Interviewer: A phenylalanine sits in a loop at this site on the Rieske (2Fe-2S) protein from Cohnella. How does the 73-residue minibinder meet it?

The target sequence: MKQVVCSSDDLVPGQKRAVQIGLRSVVLVRMNSGEYCALLNVCPHQGARLSDGELTGTTLPADVGEYVFGRENEVLRCPWHRWEFDVTSGNALFNDRRACVKRYEVTVEEGNVVIHY

The starting binder: DNERRRYREHVEKLYNEIESLAKKGDKKYDDKIWENYKKLTHSYEGLETRGYASKKDERLYKRGKKIVDEWFQ

Structure prediction before any mutation:
């Protein structure tokens, strides 16, 4: 199944928006690349709405004892307990490696953002 | 070697900082605890992927994770 959710120009890179897909809430993200990702709008930890959180980057490793901030606008941080999810895969980055958020396929068709479910 | 020792010292330092902040019991430390946990995770994984991780390193990581899980419960 698929659903048009907006025009391909409705979101600026770095923005996110909750959208309704059937009976489910989905968070649509536009990354800095201009590409779209879509995740189920429920944090697997305790059920927070991920769209209420922050689209941001995260702390990455560098040399020994050094860290850099990166992946800006590719990480969705849960508003309740700071769990961080990779928007491209839905995988949790730190807490429970088995934790993930359902990812939906997104295409741009005839100038529209389309979510496949 | 010196690299292995520096990684291990860094893991221990980060664990001790998490434990110290958590003992204070004040939620103003939420961001510091979370940031230190991310750093601890990366430092431990750095040791593990290089084959340097000891059982002590693993225990410190798991203890730190437990503290953080309980803090944000």
């Amino acid at each position: 199944m698929k659903q048009v959710v907006c025009s391909s120009d409705d979101l600026v890179p770095g923005q996110k928006r909750a959208v309704q897909i059937g009976l489910r809430s989905v968070v649509l993200v536009r990354m800095n690349s201009g590409e779209y990702c879509a995740l189920l709008n429920v944090c697997p930890h305790q059920g927070a709405r991920l769209s209420d959180g922050e689209l941001t980057g995260t702390t990455l490793p560098a040399d020994v004892g050094e860290y850099v901030f990166g992946r800006e606008n590719e990480v969705l941080r849960c508003p309740w307990h700071r769990w961080e999810f990779d928007v491209t895969s839905g995988n949790a980055l730190f807490n429970d490696r088995r934790a993930c958020v359902k990812r939906y396929e997104v295409t741009v068709e005839e100038g529209n953002v389309v979510i496949h479910y | 070697d010196n690299e292995r020792r520096r990684y291990r010292e860094h893991v221990e330092k980060l664990y001790n900082e998490i434990e110290s902040l958590a003992k204070k019991g004040d939620k103003k430390y939420d961001d510091k605890i979370w940031e230190n946990y991310k750093k601890l995770t990366h430092s431990y994984e750095g040791l593990e992927t290089r084959g340097y991780a000891s059982k002590k390193d693993e225990r410190l990581y798991k203890r730190g994770k437990k503290i953080v899980d309980e803090w944000f419960q």

Designer: Binder helix 2 lies against that residue, F94, and the target strands carrying T59, Y67 and E84. Helix 1 reaches target V64, and helix 3 target H81. All structures and binding outcomes here are predictions from modeling, not measurements.

Interviewer: What does L14V+K38E do to the binder?

Designer: L14 only grazes target Y67, while K38 contacts target T59 and F94 and forms a salt bridge with E84. The pair is predicted to weaken binding. E38 puts a negative charge beside target E84, the likely cost, though V14 also loses touch.

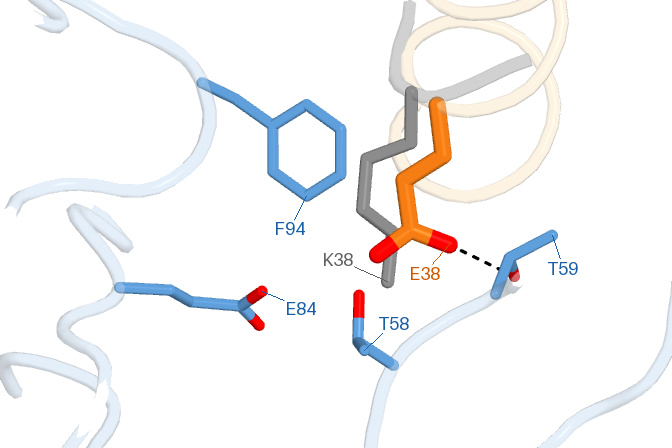
K38E near target T59, E84 and F94, with old side chains gray, new ones orange and target residues blue. Here and below, any dashes link polar atoms that lie close in one sampled model; some don't hold up in repeat predictions, and the text doesn't count them.

Interviewer: And D30E+H42N?

Designer: D30 pairs with target R82. H42 hydrogen-bonds to the target's T59 backbone and packs against T59, L60, P61, Y67 and F94. Affinity is expected to fall sharply. E30 keeps its bridge, but N42 retains only P61, suggesting that this surface needs a ring.

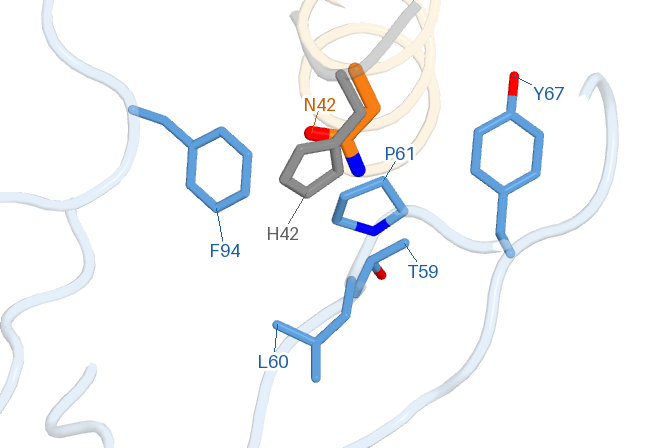
H42N near target T59, P61 and F94.

Interviewer: What about K39Q+S43A?

Designer: K39 rests on target Y67, and S43 hydrogen-bonds to it. This variant is predicted to strengthen binding and becomes the baseline. Both contacts fade, while binder Y7 gains a hydrogen bond to target D63. The contacts don't clearly explain the gain.

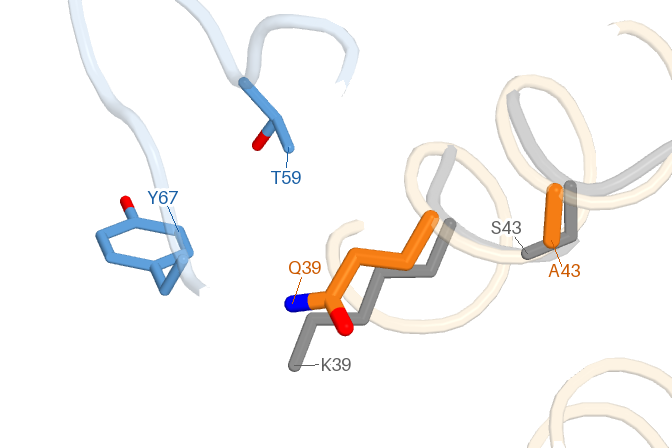
K39Q+S43A near target T59 and Y67.

Interviewer: How does D31E+E35D fare?

Designer: D31 bridges to target R82, and E35 packs against and hydrogen-bonds to target T59. The swap is predicted to destabilize the complex. E31 adds a bridge to target R77, but binder D30 loses R82. The shorter D35 hydrogen-bonds to T59 and Y67 without the packing, which may matter.

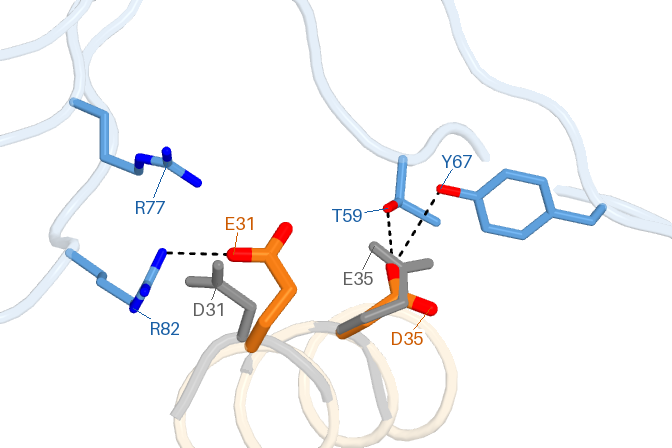
D31E+E35D near target T59, Y67, R77 and R82.

Interviewer: And K38R+E45I?

Designer: K38 holds target T59, E84 and F94, and E45 pairs with target R97. Predicted affinity is essentially unchanged, so the baseline stays. R38 keeps the E84 bridge without the T59 hydrogen bond, and I45 merely packs on R97. Either positive residue seems acceptable at 38.

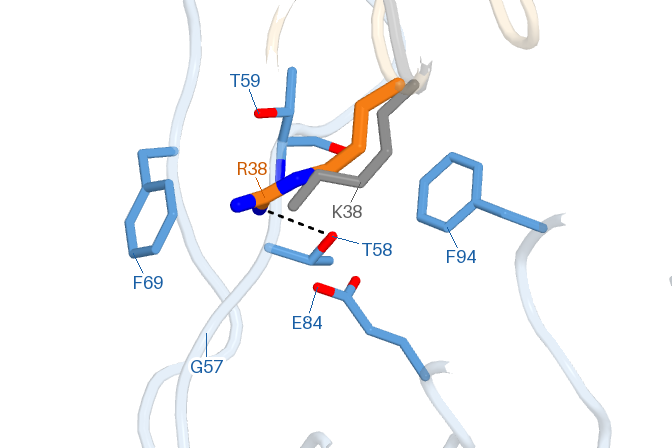
K38R near target T59, E84 and F94.

Interviewer: What happens with H10E+D31A+H42Y?

Designer: H10 touches target V64, D31 pairs with target R82, and H42 sits on the target's T59–P61 stretch and F94. Together they are expected to enhance affinity, giving a new baseline. E10 packs on target G65 and Y67 and hydrogen-bonds to Y67. Y42 keeps the backbone bond and also reaches Y67. Those gains may outweigh the lost R82 bridges, but no single mutation can take the credit.

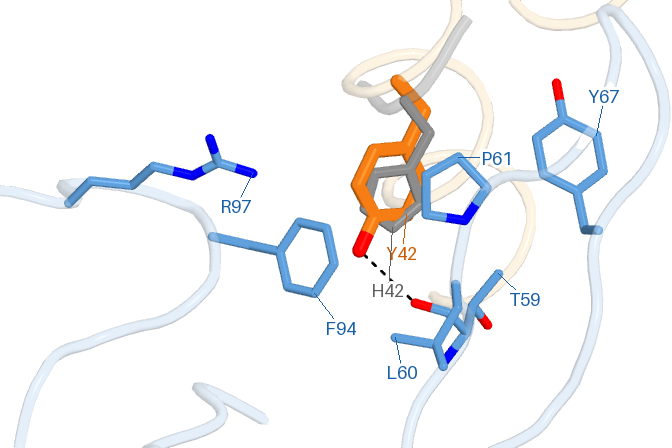
H42Y near target T59, P61, Y67 and F94.

Interviewer: What of E10L+D69H?

Designer: E10 holds target G65 and Y67, while D69 brushes target N95. Binding is predicted to weaken greatly. H69 remains marginal, and L10 keeps only G65. Leucine's side chain cannot hydrogen-bond to Y67, a plausible cause.

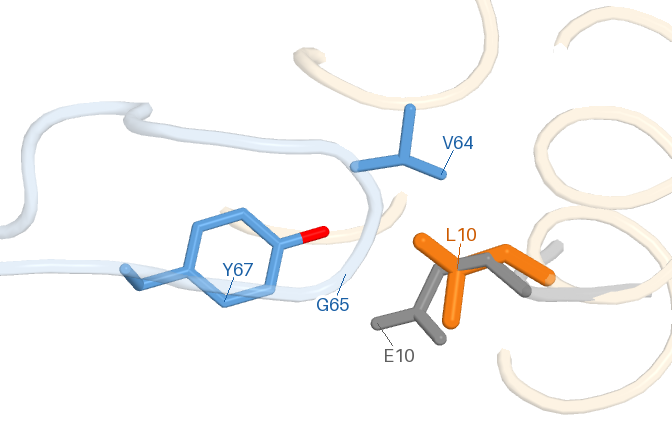
E10L near target V64, G65 and Y67.

Interviewer: And W34Y+Y37T?

Designer: W34 spreads over target R82, W83, E84, F94 and N95, hydrogen-bonding to E84. Y37 bonds to the target's N95 backbone. The pair is predicted to destabilize the complex severely. No reliable pose emerges, so the importance of these large rings is only an inference.

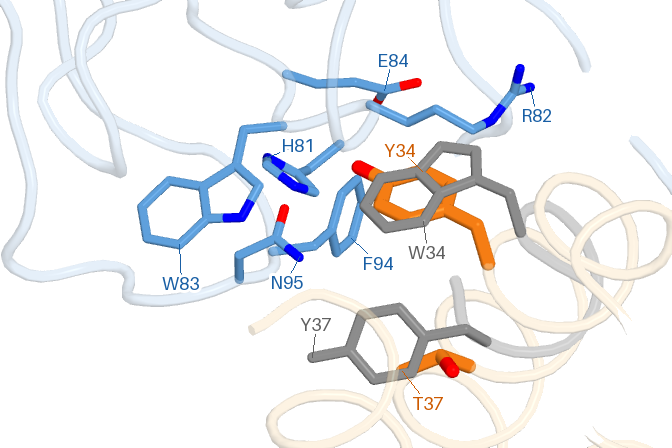
W34Y+Y37T with target R82, E84, F94 and N95.

Interviewer: How about A31G+F72P?

Designer: A31 skims target R82. F72 packs on target H81 and R82, and its backbone hydrogen-bonds to H81. A large drop in affinity is expected. P72 makes no lasting contact, and both glycine and proline can unsettle helices.

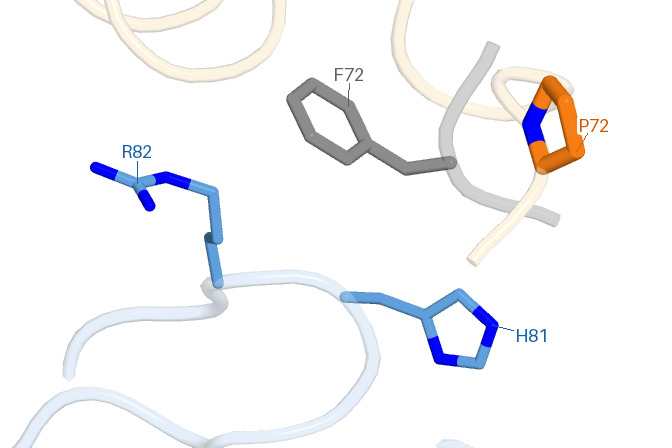
F72P near target H81 and R82.

Interviewer: What does E10D+Q39K+A43S do?

Designer: All three sit by target Y67: E10 bonds and packs, Q39 packs, and A43 hardly touches. They are predicted to weaken binding substantially. K39 packs there and S43 regains its hydrogen bond, but D10 keeps only its bond. Aspartate may be too short to pack.

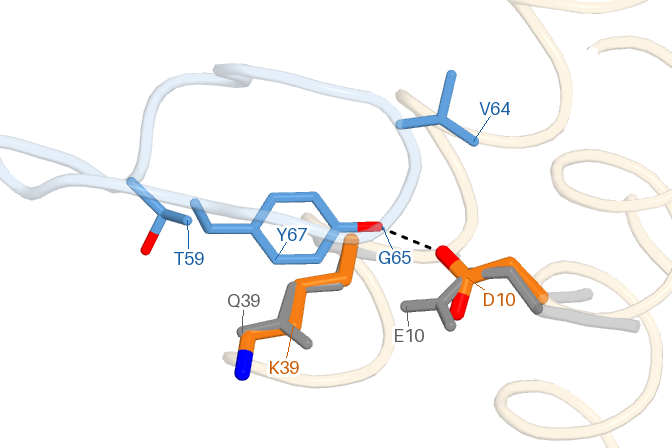
E10D+Q39K near target G65 and Y67.

Interviewer: And K38M+Y42R?

Designer: K38 bonds to target T58, T59 and E84, while Y42 covers the neighboring strand surface and F94. The complex is predicted to be far less stable. The binder adopts a different pose, with M38 on target C100 and R42 grazing target N91 and R97. Removing the charge and the ring together probably unseats helix 2.

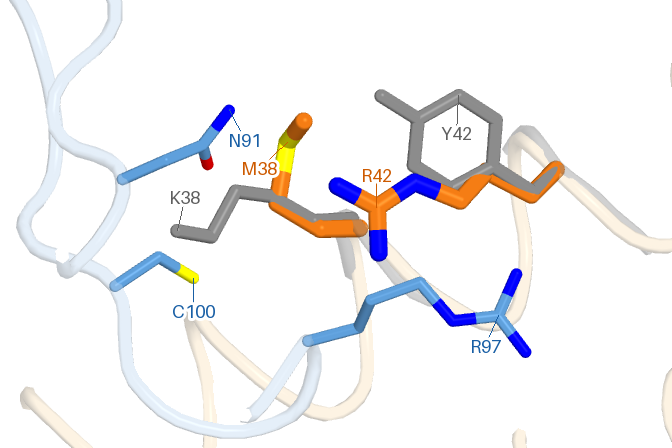
K38M+Y42R, with the old binder laid onto the new pose, near target N91, R97 and C100.

Interviewer: What about E35R+Y42F?

Designer: E35 hydrogen-bonds to target T59, and Y42 to its backbone. This variant is expected to reduce affinity sharply. R35 has no steady partner, and F42 keeps most of the packing but loses the bond and target Y67. The hydroxyl probably matters, although E35R confounds the comparison.

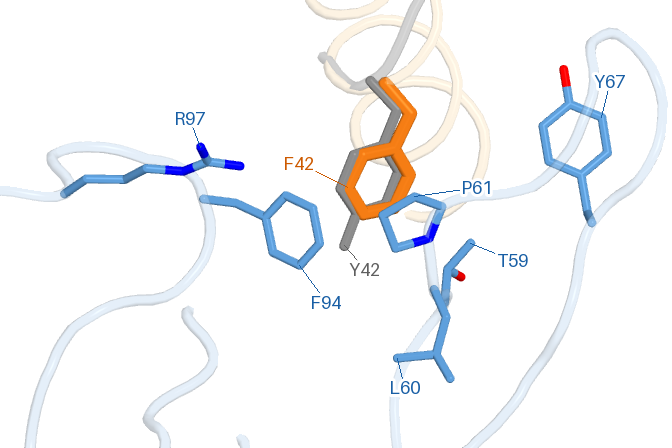
Y42F near target T59, P61, Y67 and F94.

Interviewer: How does R6I+A31V+E45Q fare?

Designer: R6 lies on target V64, A31 skims target R82, and E45 pairs with target R97. Much weaker binding is predicted. The binder has no dependable placement, so contacts cannot explain why.

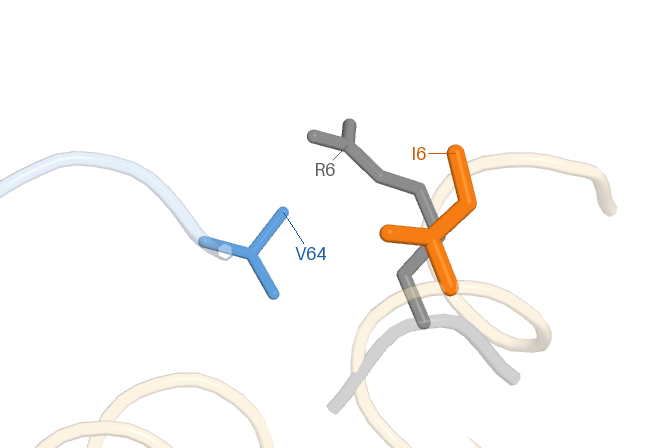
R6I with target V64.

Interviewer: And E10D+A31D+Q39K?

Designer: E10 and Q39 lean on target Y67, with A31 at the edge of target R82. The combination is expected to reduce affinity. Binder D30 and D31 both bridge to R82 again, and K39 packs on Y67, but D10 again loses its packing. The bridges apparently don't compensate.

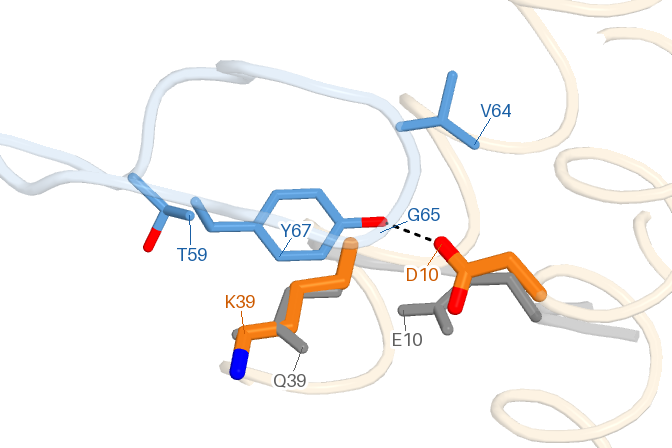
E10D+Q39K with target V64, G65 and Y67.

Interviewer: What happens with Y37M+Q73E?

Designer: Y37 packs on target N95 and bonds to its backbone, while Q73 brushes target H81. They are predicted to destabilize the complex markedly. M37 loses hold, E73 only grazes target H45, Q46 and H81, and binder E10 slips off target Y67. Losing tyrosine's grip on the loop may shift the binder.

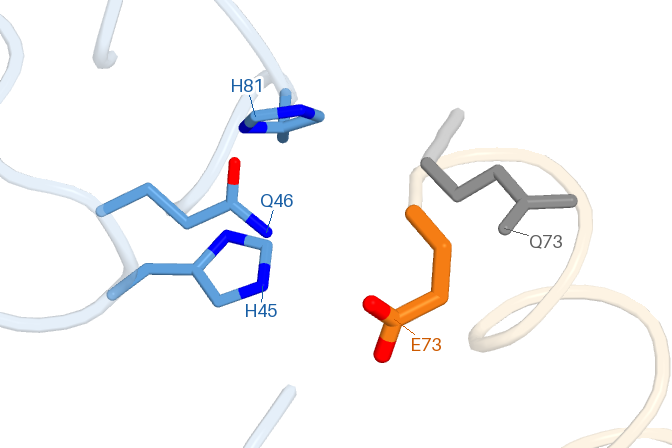
Q73E near target H45, Q46 and H81.

Interviewer: And L40F+T41W?

Designer: L40 has no regular target contact, and T41 touches target F94. The pair is predicted to strengthen binding and is kept. F40 stays off the interface, but W41 covers target F94, N95 and D96, and binder K65 gains a salt bridge to D96. Broader coverage of the loop is the likely reason, though F40 could help indirectly.

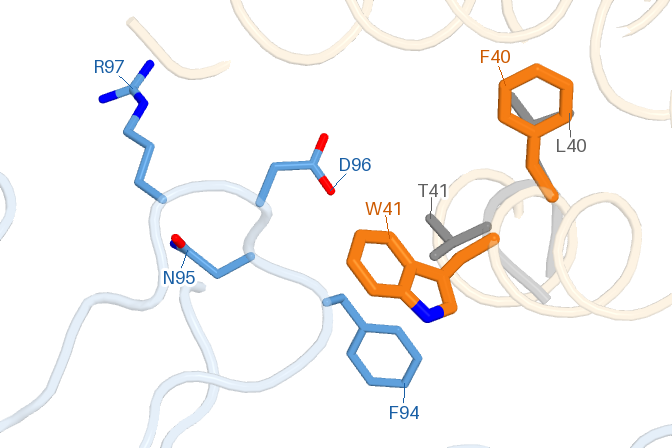
L40F+T41W near target F94, N95, D96 and R97.

Interviewer: Which design is best overall?

Designer: That one, carrying H10E+D31A+K39Q+L40F+T41W+H42Y+S43A. It is predicted to bind far more strongly than the start, with a confidently modeled interface.

Its sequence: DNERRRYREEVEKLYNEIESLAKKGDKKYDAKIWENYKQFWYAYEGLETRGYASKKDERLYKRGKKIVDEWFQ

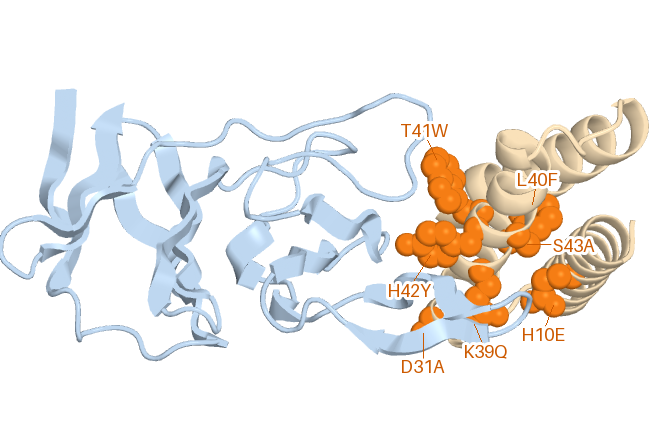
The final complex, with the target pale blue, the binder pale orange and changed side chains as orange spheres.

Interviewer: So what does this target want?

Designer: The predictions favor large aromatics on binder helix 2: W34 over target R82–E84, Y37 and W41 on the F94 loop, and at 42 a ring that can hydrogen-bond to the target's T59 backbone. They also favor a positive residue at 38 facing target E84, glutamates at 10 and 35 for target Y67 and T59, and F72 against target H81. Salt bridges to target R82 appear dispensable. Since the mutations come in groups, the cautions are inferences too: avoid an acid at 38, shorter acids at 10 and 35, proline at 72, and stripping the hydrogen-bonding groups from 10, 37 or 42.